# Fitting a nanobody to a Streptomyces LuxR family regulator

How does a binder cover oily side chains while satisfying the polar groups among them? The site on this target, a LuxR family transcriptional regulator from an unclassified Streptomyces, mixes helical phenylalanines and leucines with charged residues and loop backbone. All structures and binding effects described here come from computation, and none has been measured.

Target sequence: MCEAATEGRLRAPGDPDGIPLLTGRERQTLFLVGTGAGNRLIARRLGISERTVRAHLSNAVRKIGVRSRAEAAVFAFAYLDLVDIPAAAEPR

Starting nanobody: QLQLVESGGGLVQAGGSMRLSCAASRNFDIGIMGWHRQAPGKQRELVAKIRGGSILYADSVKGRFTISRDNTKNTVYLQMNSLKVEDTAVYYCAAILRGVTPRYWGQGTQVTVSS

The two are predicted to dock like this:
């Protein structure tokens, strides 16, 4: 069972070609979803409202072609860690 | 303050095995742990990362390296088998706290694979 999870059974939903369509905030929001953060934590970290977090996530999921927060988290884990070096936002 | 302490690096012959460990400070809610490496003259690259039950490997190490995590010890391991000379690099432990954008790095441990 473990071999299936490590070799190719992790098939992320969504379309990585949608990544260039993400705004900076949408990318930040999606990345934090991939770390396991809920909307309240994301809102506090980004200095925005939970409503705004939901809007960013809604836009991001449309652009990457997923249909749920769970799929978005898997997408972010699979694809966005590859692009977080260097960090998207220049200020720390 | 989060601290990451790597161990296990050194010199090994090609075809050999080596296990790296990285212990993170307790009392931190770490969402993702992983390993990156930087060979001389090259950019740092992802080797493997783990979040809960999800694991991702770089293509160059699939089937040879295994990442695992002991959440009770906030420790991540990298078992490296069938080592090749091109695996020579400084290996860095990485951690991402849940809800935090900065990635935290260990000091790095040298792995040298001789032919």

Residues are numbered sequentially along each chain, without an antibody numbering scheme. Every mutation is in the nanobody, and each round is built on and compared with the best design so far.

## R98->L and T101->V

In CDR3, R98 lies against target G36 and A37, and T101 against target F31 and L32. What happens when both become hydrophobic, as leucine and valine?

The pair is computed to be unfavorable and is dropped. No reliable pose emerges, so the contacts cannot explain the loss or assign it to either mutation.

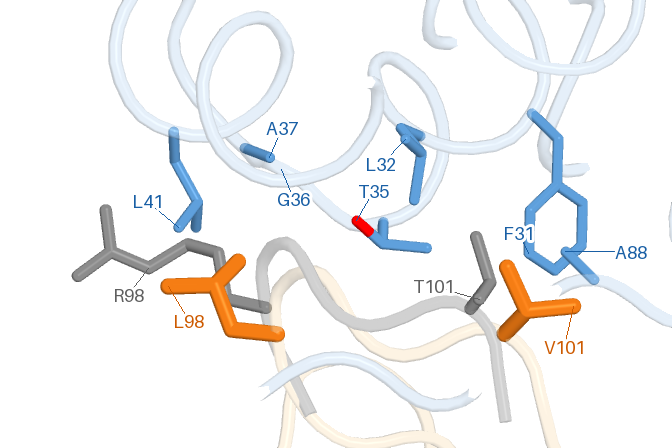
R98->L and T101->V near target F31, L32, G36 and A37, with old side chains gray, new ones orange and target residues blue. Only one of the repeated predictions is pictured each time, with dashes for its possible hydrogen bonds; the text counts only contacts that most of the models share.

## K49->L and R51->L

Both CDR2 residues touch target F77. K49 also hydrogen-bonds to its backbone and forms a salt bridge with target D81, while R51 hydrogen-bonds to the backbone of target G34. How do leucines fare here?

They come out behind in the prediction, with no dependable pose, and the starting design stays. Leucine's side chain cannot make those polar bonds, which may explain the cost.

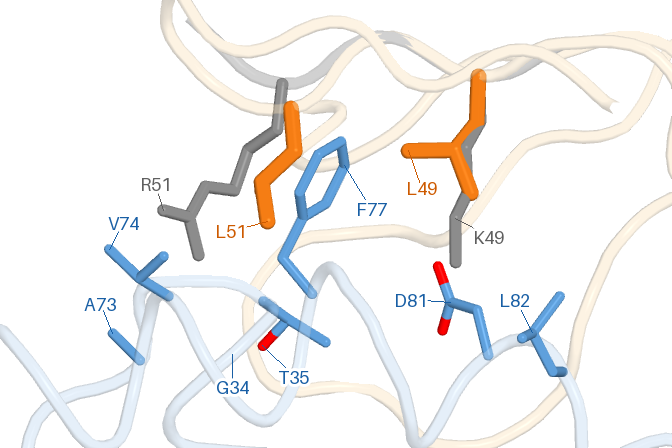
K49->L and R51->L, overlaid on the earlier pose, near target G34, F77 and D81.

## P102->V

P102 in CDR3 has no consistent contact with the target. Does a valine there matter?

The mutation is predicted to be advantageous and is carried forward. V102 only grazes target L82, but the pose shifts, so removing proline's backbone constraint may let the loop settle differently.

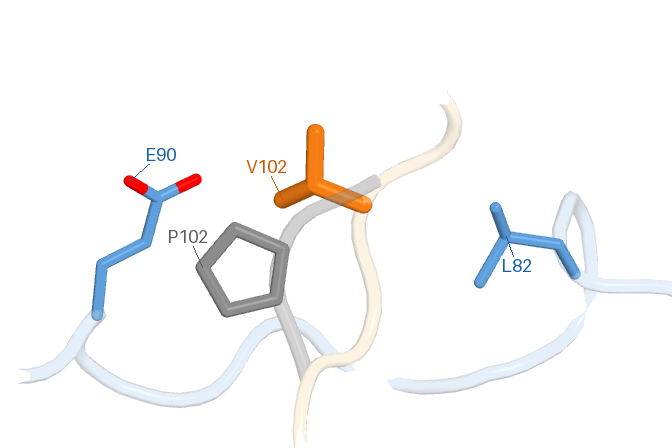
P102->V near target L82 and E90.

## Y57->H and L97->H

Y57 in CDR2 now has no lasting target contact, and L97 in CDR3 just brushes target T35. What do histidines do at these positions?

This variant comes out behind in the prediction and is set aside. H57 meets target G8 and H97 still brushes T35, so the contacts offer no clear explanation.

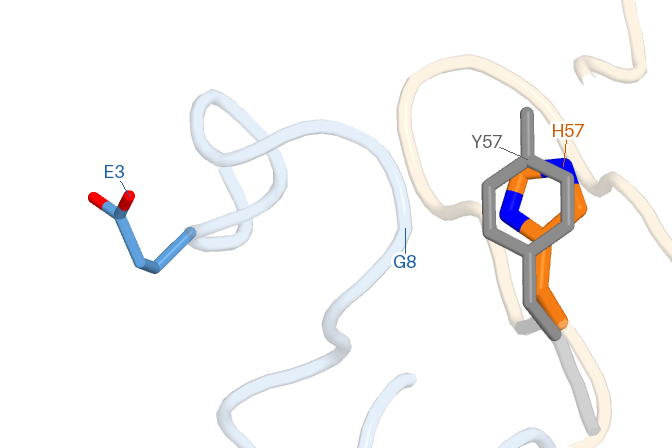
Y57->H near target E3 and G8.

## R98->W

R98 rests on the target loop at G36 and A37. How does tryptophan's broad ring compare?

It is predicted to be severely damaging and is discarded. No trustworthy pose results, but this spot plausibly prefers a flexible, positive side chain to a rigid ring.

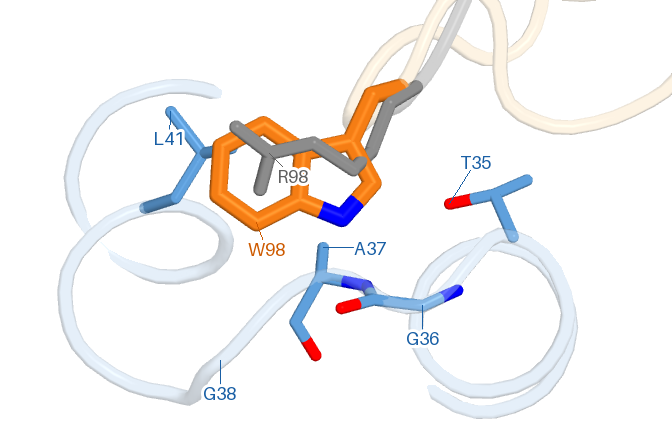
R98->W near target G36, A37 and L41.

## S54->L and T101->F

S54 in CDR2 touches target F77, and T101 touches target F31 and L32. What follows when these small polar residues become leucine and phenylalanine?

The pair is computed to be strongly favorable, and both join the best design so far. L54 covers target V74 and F77, while F101 reaches target Q28, F31, L32, L46, L82, I85, A88 and A89. Binder R51 also gains contact with target T35. Burying more hydrophobic surface is the likely reason, though this round cannot divide the credit.

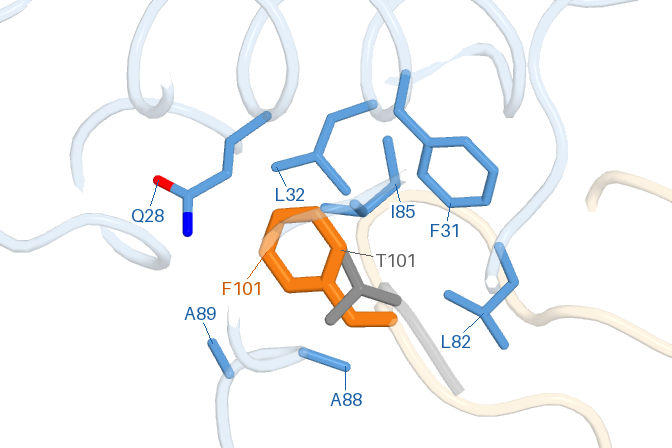
T101->F among target Q28, F31, L32, L82 and I85.

## A58->W and G99->V

A58 in CDR2 skims target C2, and the backbone of G99 in CDR3 hydrogen-bonds to target T35 and R45. What does adding bulk at both do?

The variant comes out far behind in the prediction and is dropped. W58 finds no steady partner, and V99 meets target L41 and R45 but keeps only the bond to R45. The pose shifts, and binder F101 loses target L82, although binder I96 and R98 gain contacts. Valine may distort a turn that suits glycine, but tryptophan could share the blame.

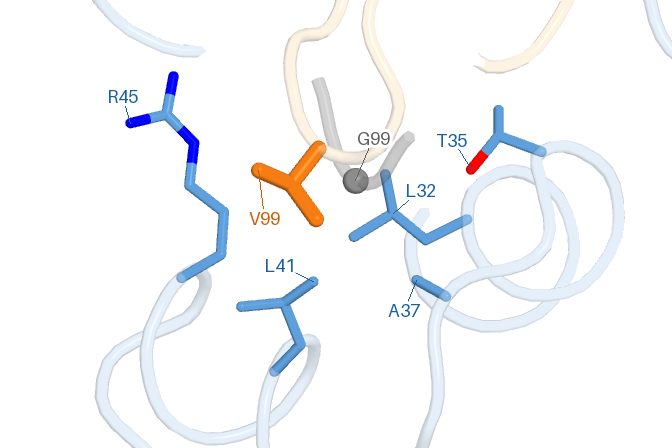
G99->V near target T35, L41 and R45.

## L97->N and R103->H

In CDR3, L97 lightly touches target T35, while R103 forms a salt bridge with target D81 and leans on target L82. How do asparagine and histidine serve instead?

Together they are predicted to be very damaging, and neither is kept. N97 still grazes T35, and H103 retains L82 without the salt bridge. Losing that charge pair is a plausible cause, although both variants that replace L97 have also fallen behind.

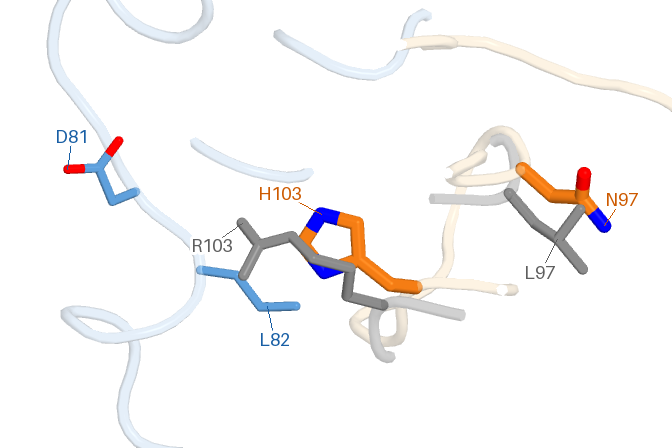
L97->N and R103->H, with target D81 and L82.

## G31->A

G31 in CDR1 makes faint contact with target T35. What is the effect of one added methyl group?

Alanine is predicted to be tolerated, with no clear gain, so glycine stays. A31 settles against T35 while binder I32 and R51 lose it, an exchange that may cancel out.

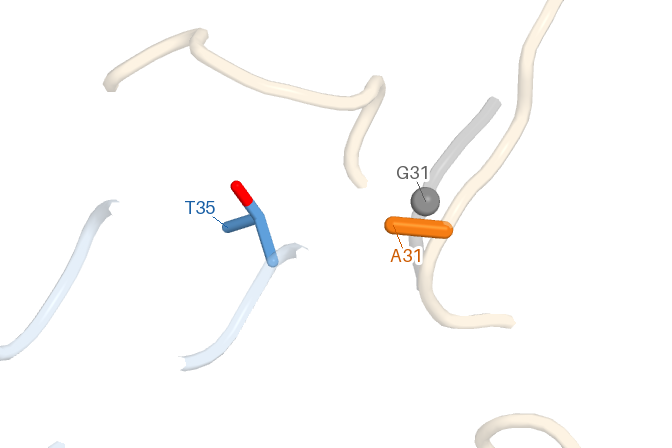
G31->A beside target T35.

## F101->Y

F101 sits among target Q28, F31, L32, L46, L82, I85, A88 and A89. What if its ring gains a hydroxyl?

Tyrosine is computed to be strongly unfavorable, and phenylalanine remains. In a shifted pose, Y101 keeps target Q28, F31, L32 and I85 and adds P86, but loses the rest. The hydroxyl probably fits poorly in these oily surroundings.

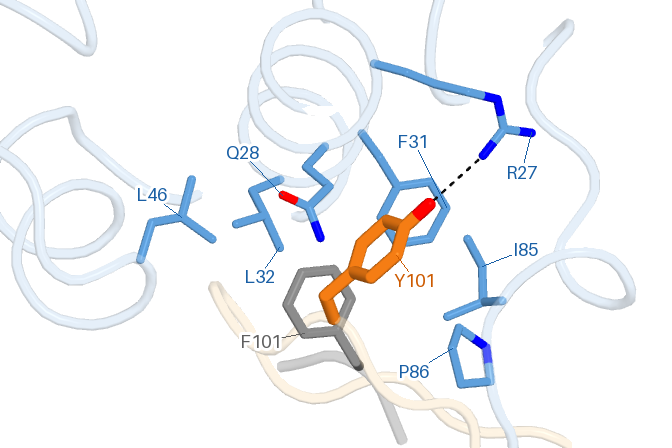
F101->Y near target Q28, F31, L32, I85 and P86.

## K49->F and R98->H

K49 touches target F77 and hydrogen-bonds to its backbone, while R98 lies along target G36, A37 and L41. How do rings perform in their place?

The prediction puts them far behind, without a reliable pose, and both are discarded. This echoes the earlier losses on removing these positive side chains, but neither mutation is isolated here.

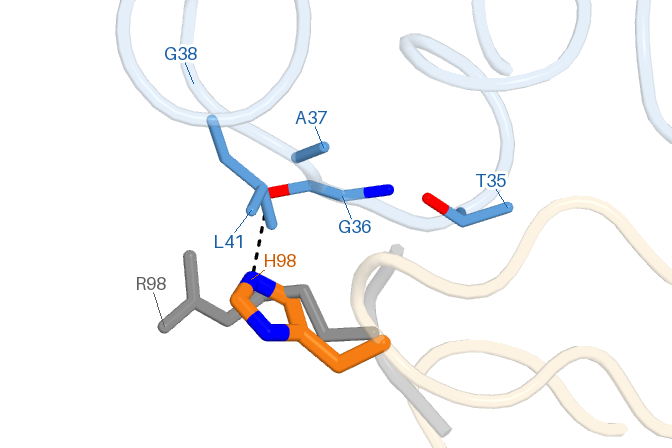
R98->H near target G36, A37 and L41.

## R98->K

With R98 still against target G36, A37 and L41, what does lysine change?

It comes out about level in the prediction, and arginine is retained. K98 touches only G36, suggesting that a long, positive side chain matters more than the exact contacts.

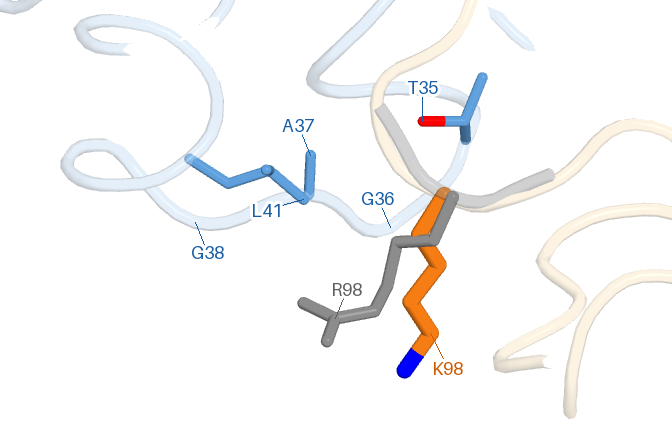
R98->K near target G36, A37 and L41.

## I50->H

I50 in CDR2 scarcely reaches target F77. Does histidine make a difference?

The mutation is computed to be unfavorable and is not kept. H50 touches F77 just as lightly, so the contacts leave this unexplained; the nanobody's own packing may suffer.

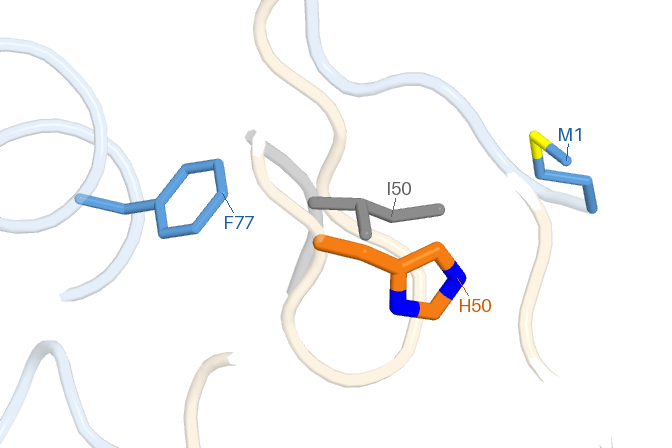
I50->H near target M1 and F77.

## F101->V

F101 spans the patch around target F31, L32, L46 and I85. How does a smaller hydrophobic residue compare?

Valine is predicted to be damaging, so the ring stays. V101 holds target F31, L32, L82 and I85 but gives up Q28, L46, A88 and A89. It is probably too short to fill the space.

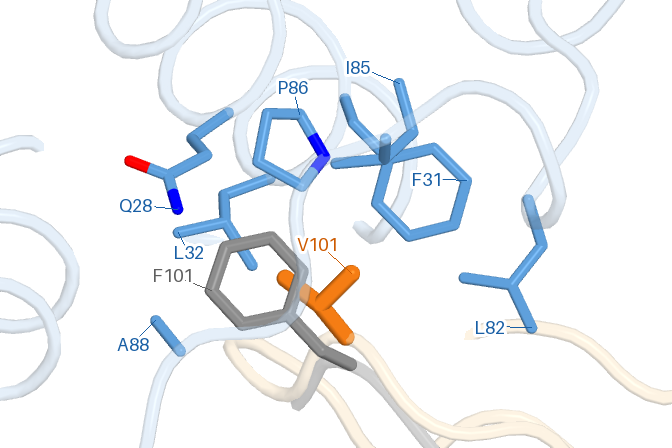
F101->V near target F31, L32, L82 and I85.

## V100->E

V100 in CDR3 grazes target F31, L32, T35 and R45. What happens with a negative charge there?

Glutamate comes out ahead in the prediction and is carried forward. E100 makes the same light contacts, which do not explain the gain. Attraction to target R45 is possible, although no salt bridge appears.

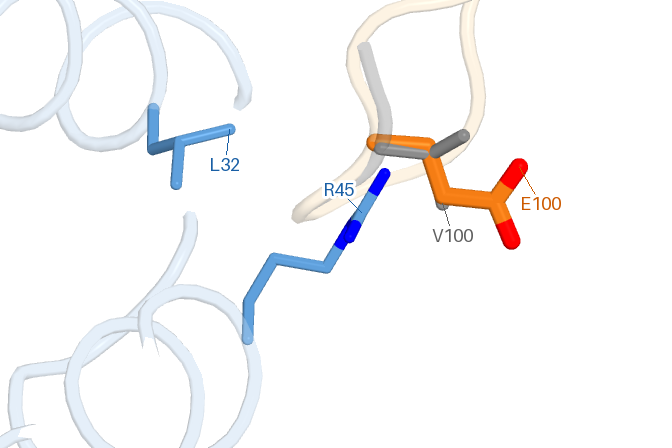
V100->E near target L32 and R45.

## I32->L and F101->I

Binder I32 in CDR1 contacts target T35 and F77, while F101 contacts target Q28, F31, L32, L46, L82 and I85. What comes of changing their shapes while keeping both hydrophobic?

The pair is computed to be unfavorable and is dropped. Binder L32 loses T35, and I101 loses L46 and L82, although binder R51, L56 and I96 gain contacts. Reduced reach at position 101 would fit the valine result, but either mutation may contribute.

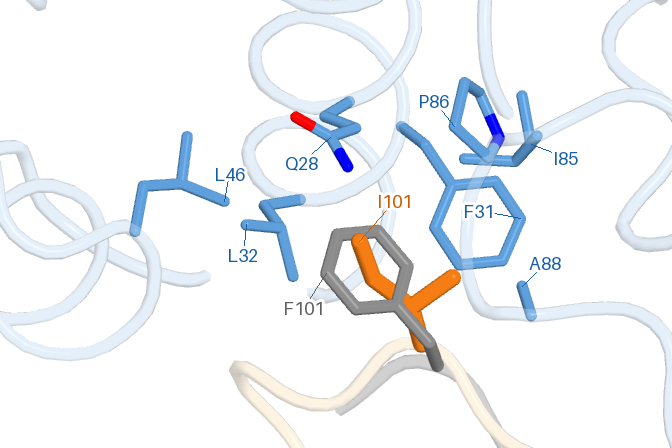
F101->I near target Q28, F31, L32 and I85.

## The resulting design and the target's preferences

The overall best design combines S54->L, V100->E, T101->F and P102->V. It comes out far ahead of the start in the prediction, with a confidently modelled interface.

Final nanobody: QLQLVESGGGLVQAGGSMRLSCAASRNFDIGIMGWHRQAPGKQRELVAKIRGGLILYADSVKGRFTISRDNTKNTVYLQMNSLKVEDTAVYYCAAILRGEFVRYWGQGTQVTVSS

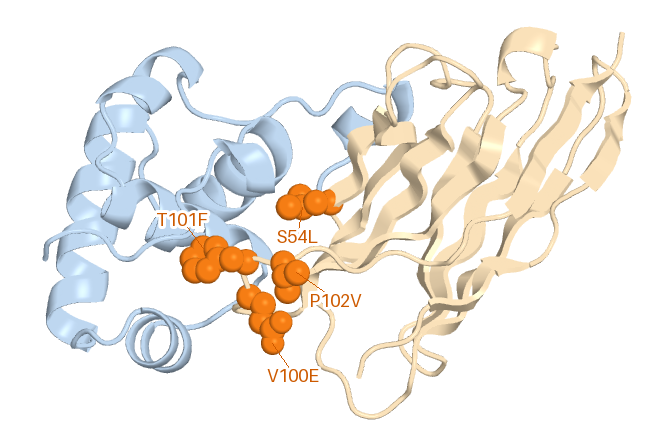
The final complex, with the target pale blue, the binder pale orange and side chains that differ from the start as orange spheres.

The predictions favor hydrophobic cover on two patches. Binder F101 occupies the one around target F31 and L32, where phenylalanine is preferred to smaller valine or more polar tyrosine. Binder I32 and L54 lie against the other, around target F77, though L54 is never tested alone.

Around these patches, the favored designs keep their polar links: binder K49, R51 and R98 bond to the target backbone at F77, G34 and G36, the backbone of binder G99 bonds to target T35 and R45, and binder R103 pairs with target D81. Of these, only position 98 is varied alone, and it accepts lysine but not tryptophan.

Where contact is light, the predictions favor binder E100, V102 and I50, so a residue can matter while hardly touching the target. They weigh against shrinking or hydroxylating F101 and, mostly on the evidence of paired mutations, against enlarging G99 or replacing the positive interface residues with neutral ones.